Engineer: The surface to cover is an exposed strand edge, flanked by largely hydrophobic helix faces, on bacterial 3-oxoacyl-ACP reductase.

The target sequence is: MINFGSISGQRAEAGAAAYSATKGAVHAWTRSSAGAWGADNIRVNAILPAMHTPMSRTAGKHLNEEQLNERYWRNYHGIALGRDYGDPDKDLGPVMVFLASDASHFITGQLLPVDGGQTNVR

The starting minibinder, 77 residues long, is: SLREVLKELTSGPTVVIPLEGELDAEDPDSFDRLFDKTRRKLEAKQGPKPTNATVILVETEGMDPELVAEMREVVDN

The two are predicted to dock like this:
């Protein structure tokens, strides 16, 4: 009998592997640069946001019920805090201020998702 | 505005780097290019030996170009 698990695993893993490699590159660069510049008290951190834009809000006004439902399940269903993307002014800006401020002076080399608890979307 | 708040709450310059795929795990030169670019931005704000600064990378895949441009304006001020 043919091995069904191998076929399914290959398709699922291809997309996840590419995404993980990109995220890993950002994290590796962030840690390496933080190490190189730590002696000069230069901190380096990265943010991975899940945020609305003016364009994404405008596009939503033109979708029918079926399209809105599809968008919800593709983009927002996996977000624990409110099942929606965040607002850049309310949900991203304050985090950037925190990371730039002296309140975070011992935080460097870190990768910080700001995504409402978003699960991976396949 | 974010720019005004950052100026009041930080003791040194902040460089925000919106990322649009510049880092490629299969291209080691992409790492060096970003490192040099970031260093040059720090030097533009503080001169040849930058200290007491903050670098914030922001992954912008799927973000509106207008939001990305706004983040870059924060860096310039």
């Amino acid at each position: 009998m043919i091995n069904f698990g191998s076929i399914s695993g290959q398709r699922a893993e291809a997309g996840a592997a590419a995404y993980s490699a990109t995220k890993g590159a950002v994290h590796a660069w962030t840690r390496s640069s933080a190490g190189a510049w730590g002696a000069d008290n230069i901190r380096v951190n990265a943010i991975l946001p899940a945020m609305h834009t003016p364009m994404s809000r405008t596009a939503g006004k033109h979708l029918n019920e079926e399209q809105l439902n599809e968008r919800y399940w593709r983009n927002y269903h996996g977000i624990a805090l409110g099942r929606d993307y965040g607002d850049p002014d309310k949900d991203l800006g304050p985090v950037m201020v925190f990371l730039a401020s002296d309140a975070s002076h011992f935080i460097t080399g870190q990768l910080l998702p700001v995504d409402g608890g978003q699960t991976n979307v396949r | 505005s974010l720019r005004e708040v950052l100026k009041e709450l930080t003791s040194g310059p902040t460089v925000v780097i919106p990322l649009e795929g510049e880092l490629d795990a299969e291209d080691p030169d992409s790492f060096d290019r970003l490192f040099d670019k970031t260093r040059r931005k720090l030097e533009a704000k503080q001169g040849p030996k930058p200290t007491n600064a903050t670098v914030i990378l922001v992954e912008t895949e799927g973000m509106d170009p207008e939001l990305v441009a706004e983040m870059r304006e924060v860096v310039d001020n």

Analyst: The binder's second strand pairs with that edge, while its helices lie against the surfaces on either side. Every structure and binding outcome here is a computed prediction, with no experimental measurement behind it. Each trial makes one mutation in the reference, the best binder so far.

Engineer: Arg39, in the binder's second helix, rests against target Trp37. Would you keep the Arg39→Glu variant or drop it?

Analyst: Either way; predicted binding hardly shifts, so the reference stands. Glutamate still meets Trp37, which suggests that the side chain's aliphatic stem matters more than its charge.

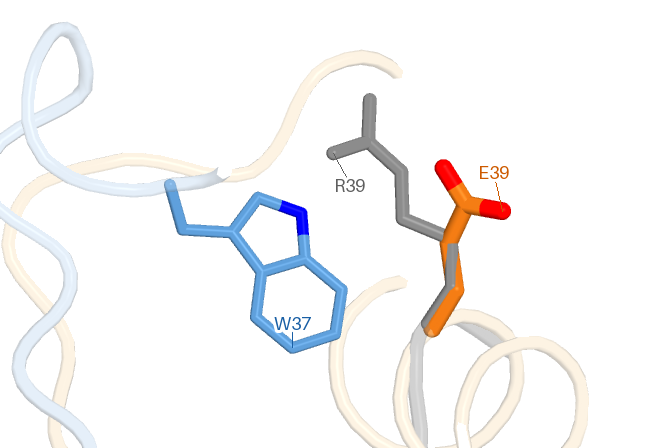
Arg39→Glu beside target Trp37, with the old side chain in gray, the new one in orange and target residues in blue. The close-ups each come from a single predicted structure, whose polar contacts are dashed; a bond that most other predictions lack is treated as absent in the text.

Engineer: Leu9, in the first helix, only grazes target Val97, Ser101 and Asp102. Would Leu9→Asn be a step backward?

Analyst: No, the prediction is more like standing still. Asparagine contacts Ser101 and forms a backbone hydrogen bond with Asp102, while binder Ser11 loses its bond to Asp102. Gain and loss may cancel.

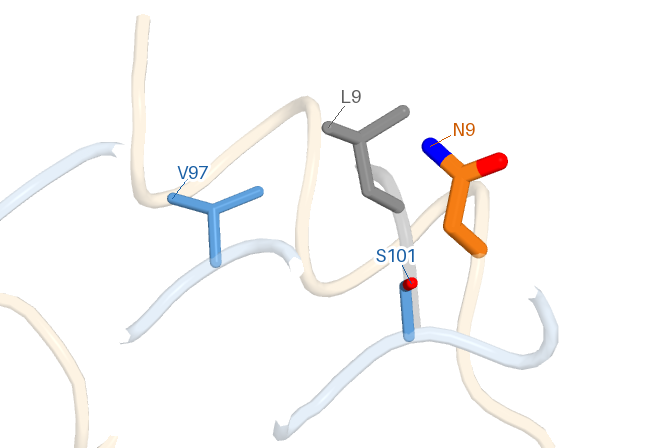
Leu9→Asn with target Val97 and Ser101.

Engineer: Leu42, in the second helix, sits against target Ile42. What's the binding verdict on Leu42→Asn?

Analyst: Unfavorable: weaker predicted binding. Asparagine finds no lasting partner, and the binder shifts, rearranging its first-helix contacts. A shorter, polar side chain probably cannot cover the target's isoleucine as leucine does.

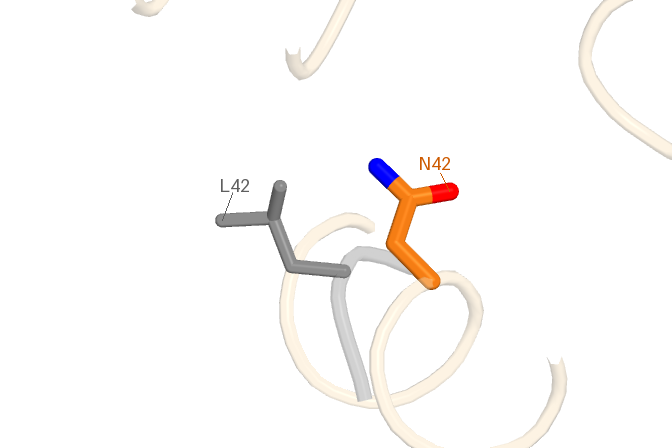
Leu42→Asn, with the old binder overlaid on the new pose.

Engineer: Val58, on the pairing strand, touches target Pro49. Would you keep Val58→Ala or drop it?

Analyst: Drop it; modelled binding suffers. Alanine touches target Ile47 instead, and binder Glu70 ends up near the like-charged target Asp89. Losing two methyl groups likely loosens the packing, and repulsion may add to the cost.

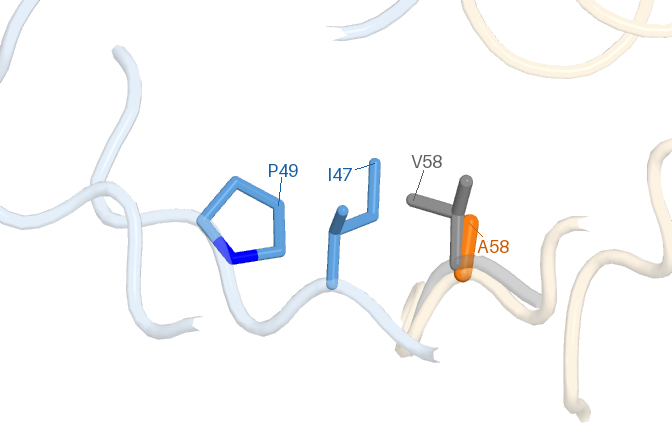
Val58→Ala with target Ile47 and Pro49.

Engineer: Next door, Leu57 contacts target Trp29 and Ala46, and its backbone pairs with target Asn45 and Ile47. Would Leu57→Phe be a step backward?

Analyst: Yes, computed binding worsens. Phenylalanine retains those contacts and adds target Val44, but binder Phe35 loses touch with target Ser33. The ring may crowd a space that leucine already fills.

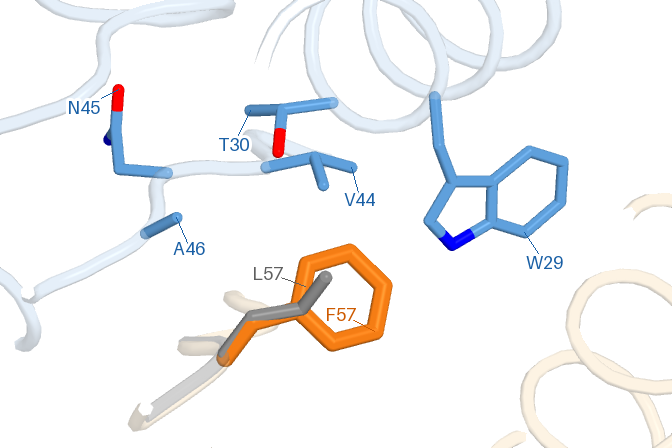
Leu57→Phe among target Trp29, Thr30, Val44, Asn45 and Ala46.

Engineer: Pro50, in the loop before that strand, leans on target Ile42. What's the verdict on Pro50→Arg?

Analyst: Unfavorable: binding is predicted to weaken. Arginine merely brushes target Asp40 and Ile42, while binder Arg39 leaves target Trp37 and binder Asp64 leaves target Thr53. Proline's compact ring probably supplies both packing and loop stiffness.

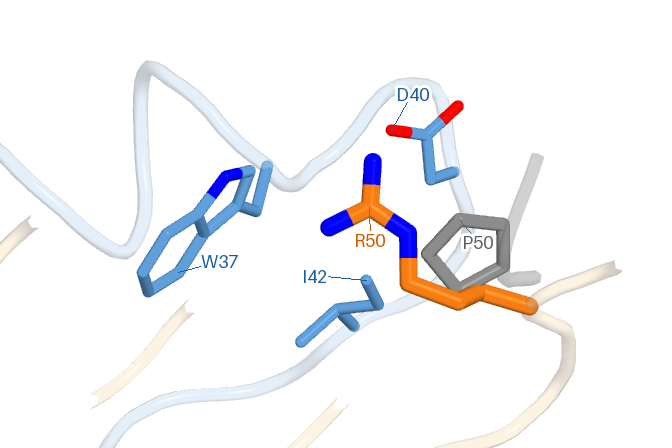
Pro50→Arg with target Trp37, Asp40 and Ile42.

Engineer: Leu6, in the first helix, contacts target Val97. Keep Leu6→Glu or drop it?

Analyst: Either way; expected binding is about the same. Glutamate holds no stable contact, while binder Leu9 settles against target Ser101. The original contact seems dispensable.

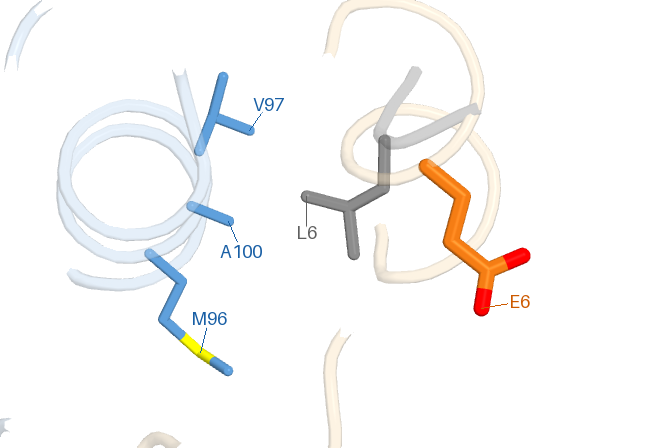
Leu6→Glu with target Met96, Val97 and Ala100.

Engineer: Back to binder Pro50, resting on target Ile42. Would Pro50→Lys set the binder back?

Analyst: Yes, predicted binding worsens. Like arginine, lysine only skims target Asp40 and Ile42, and binder Arg39 again loses target Trp37. Long, flexible, positive side chains appear to be poor substitutes for this ring.

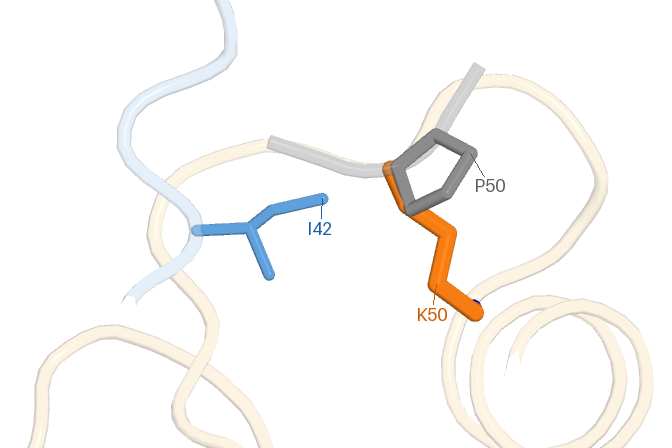
Pro50→Lys beside target Ile42.

Engineer: Leu2, early in the first helix, lies against target Met96. What's the verdict on Leu2→Ala?

Analyst: Indifferent: no real change in modelled binding. Alanine makes only glancing contact with target Val97, and binder Leu67 replaces Asp64 against target Thr53. The leucine's bulk apparently adds little in this reference.

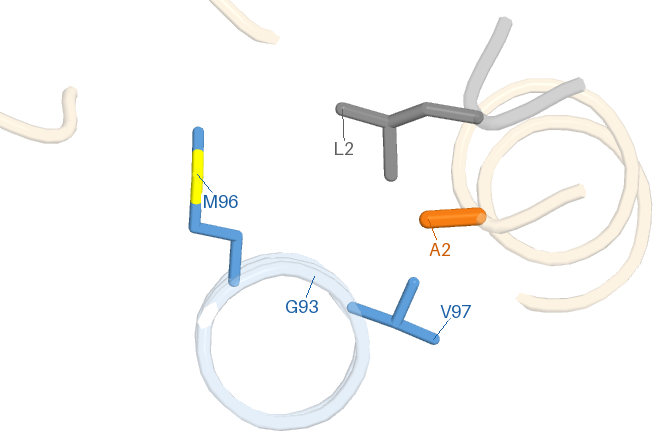
Leu2→Ala with target Gly93, Met96 and Val97.

Engineer: Val5, on the same helix, touches target Val97. Would you keep Val5→Glu?

Analyst: Either way; computed binding barely moves, although glutamate gives up the contact. Together with the other first-helix trials, this suggests that none of the tested side chains there is essential alone.

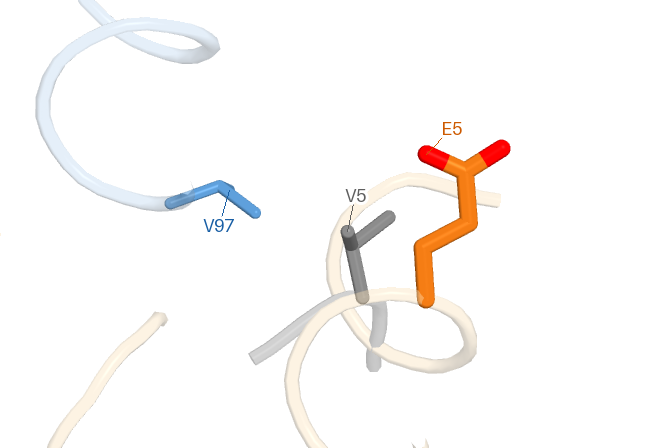
Val5→Glu beside target Val97.

Engineer: Leu67, in the third helix, meets target Pro88. Would Leu67→Val be a step backward?

Analyst: No, predicted binding stays about level. Valine lies against target Thr53 and Pro54 instead, plausibly trading one small patch for an equivalent one.

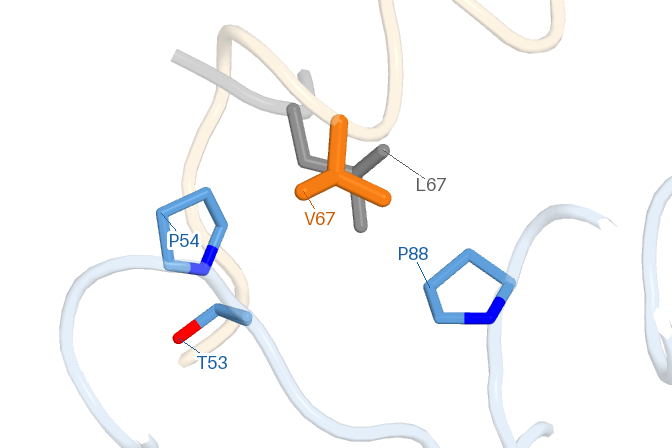
Leu67→Val with target Thr53, Pro54 and Pro88.

Engineer: Val55, on the pairing strand, touches target Val44 and makes backbone bonds with target Arg43 and Asn45. What's the verdict on Val55→Arg?

Analyst: Unfavorable: weaker binding is expected. Arginine preserves those contacts and reaches target Trp37, but contacts around the binder's first helix rearrange. Putting a bulky, charged group among hydrophobic residues likely costs more than the added contact returns.

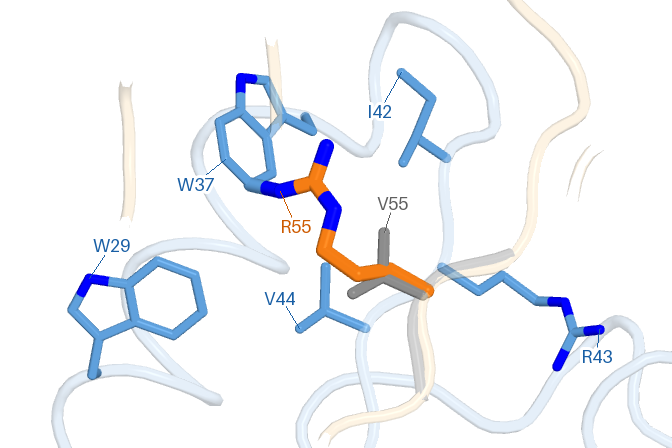
Val55→Arg among target Trp29, Trp37, Ile42, Arg43 and Val44.

Engineer: The reference is still the starting design. Its Leu34, in the second helix, rests on target Trp29. Keep Leu34→Ile or drop it?

Analyst: Keep it; predicted binding improves, and this becomes the reference. Isoleucine still rests on Trp29. Farther away, binder Leu2 gains target Pro88, Asp89 and Leu92, while binder Leu6, Ser11 and Thr14 lose contacts. Isoleucine's branching may fit the ring better, but the contacts don't explain the gain: the same distant changes accompany Val55→Arg.

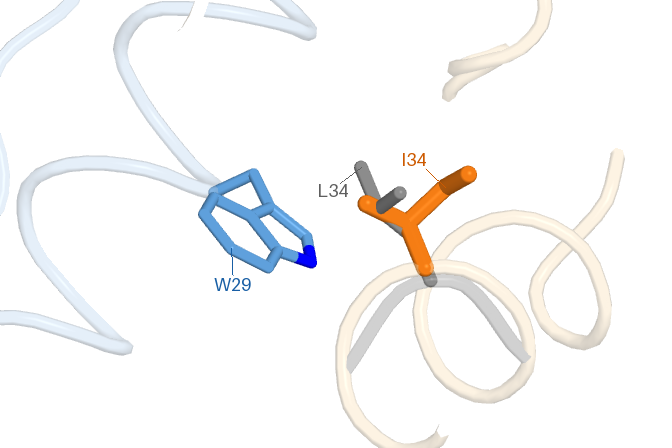
Leu34→Ile beside target Trp29.

Engineer: Glu66, in the third helix, has no regular partner on the target. Would Glu66→Gln be a step backward?

Analyst: Yes, modelled binding worsens against the new reference. Glutamine reaches target Thr53 and Met55, and some contacts form elsewhere, but binder Leu2 loses target Leu92 and binder Val5 loses target Gly93 and Val97. Given that helix's earlier tolerance, the cause is unclear.

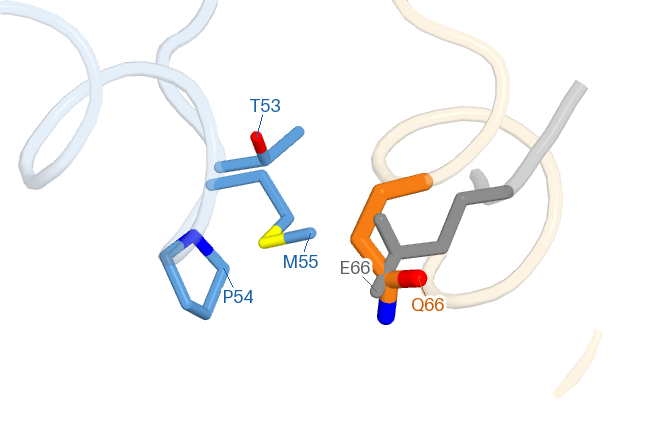
Glu66→Gln with target Thr53, Pro54 and Met55.

Engineer: Thr38, in the second helix, touches both target Trp29 and Trp37. What's the verdict on Thr38→Asn?

Analyst: Unfavorable: weaker computed binding. Asparagine holds neither ring. Despite gains elsewhere, nearby binder Phe31, Phe35 and Leu42 each lose a contact with that target helix. Threonine's methyl group probably suits this aromatic surface better than an amide does.

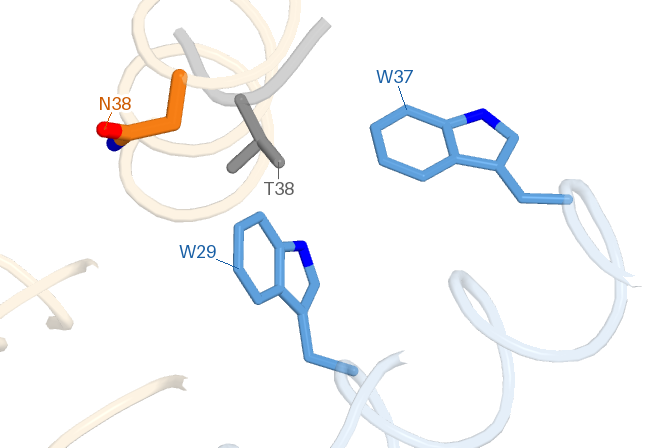
Thr38→Asn with target Trp29 and Trp37.

Engineer: Asn52, just before the pairing strand, makes backbone bonds with target Asp40 and Asn41, plus a further hydrogen bond to Asn41. Keep Asn52→Ser or drop it?

Analyst: Either way; predicted binding is much the same, so the reference retains asparagine. Serine makes the same bonds, suggesting that either small polar residue serves. Elsewhere, binder Gly62 and Asp64 gain hydrogen bonds while other contacts lapse.

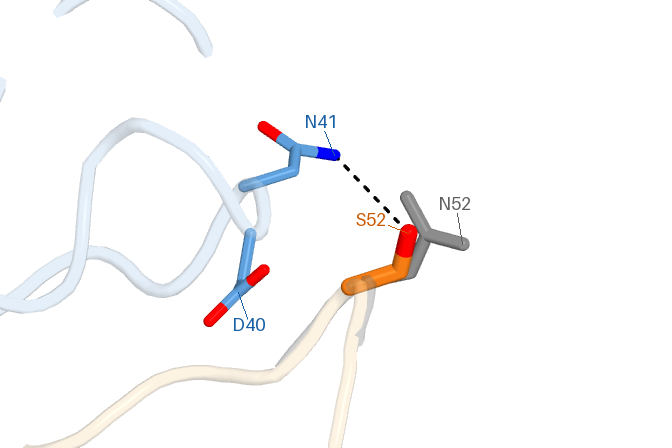
Asn52→Ser with target Asp40 and Asn41.

Engineer: Gly62, in the loop after the pairing strand, makes no consistent target contact. Would Gly62→Gln be a step backward?

Analyst: No, a step forward in predicted binding, and it joins the reference. Glutamine lies against target Ala50 and Tyr85, hydrogen-bonds to target Tyr85 and Gln118, and pairs its backbone with target Met51. Nearby binder Val58, Glu59 and Asp64 gain contacts, though Glu61 loses its bond to target Thr22. The long amide side chain likely anchors a loop that glycine leaves mobile.

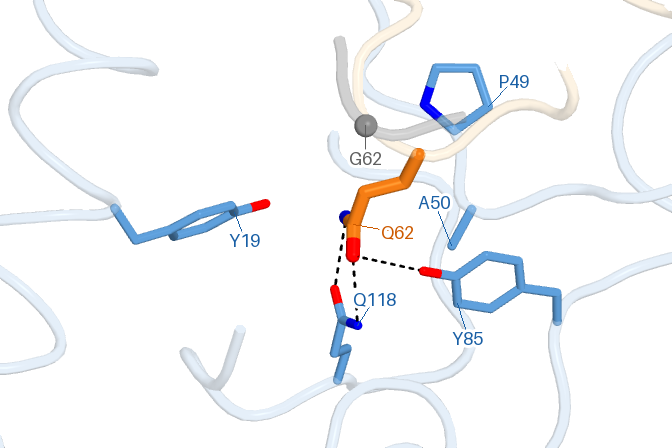
Gly62→Gln with target Tyr19, Pro49, Ala50, Tyr85 and Gln118, the old binder overlaid on the new pose.

Engineer: Which design comes out best overall?

Analyst: The one carrying Leu34→Ile/Gly62→Gln. It is predicted to bind far better than the start, and its interface is modelled with confidence.

Its sequence is: SLREVLKELTSGPTVVIPLEGELDAEDPDSFDRIFDKTRRKLEAKQGPKPTNATVILVETEQMDPELVAEMREVVDN

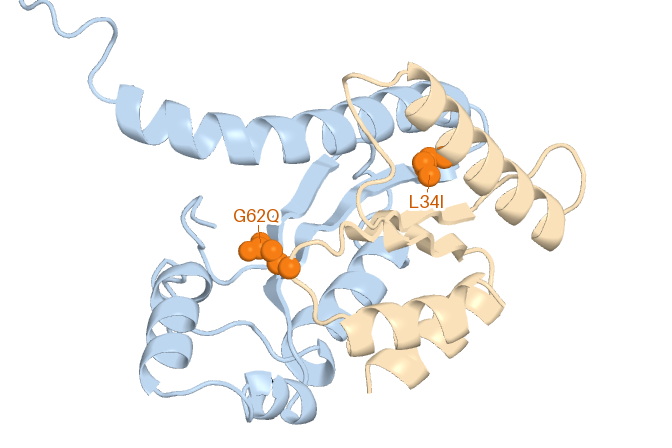
The final complex, with the target in pale blue, the binder in pale orange and the Leu34→Ile/Gly62→Gln side chains as orange spheres.

Engineer: So what does this target want from a binder?

Analyst: The predictions favor a binder strand paired along target Asn41 to Ile47, with medium-sized aliphatic side chains at binder Val55, Leu57 and Val58. They favor close, mostly nonpolar cover for target Trp29, Trp37 and Ile42, supplied by binder Phe31, Ile34, Phe35, Thr38, Leu42 and Pro50. Polar groups fit at the strand's ends: asparagine or serine at binder position 52, and glutamine at 62 to reach target Tyr85 and Gln118. Binder positions 2, 5, 6, 9, 39 and 67 tolerate the single mutations tried.

On the binder, the predictions argue against asparagine at 38 or 42, long positive side chains at 50 or 55, an aromatic ring at 57, a trimmed side chain at 58, and glutamine at 66. They favor side chains matched to the local shape and polarity over ones that simply touch more of the target.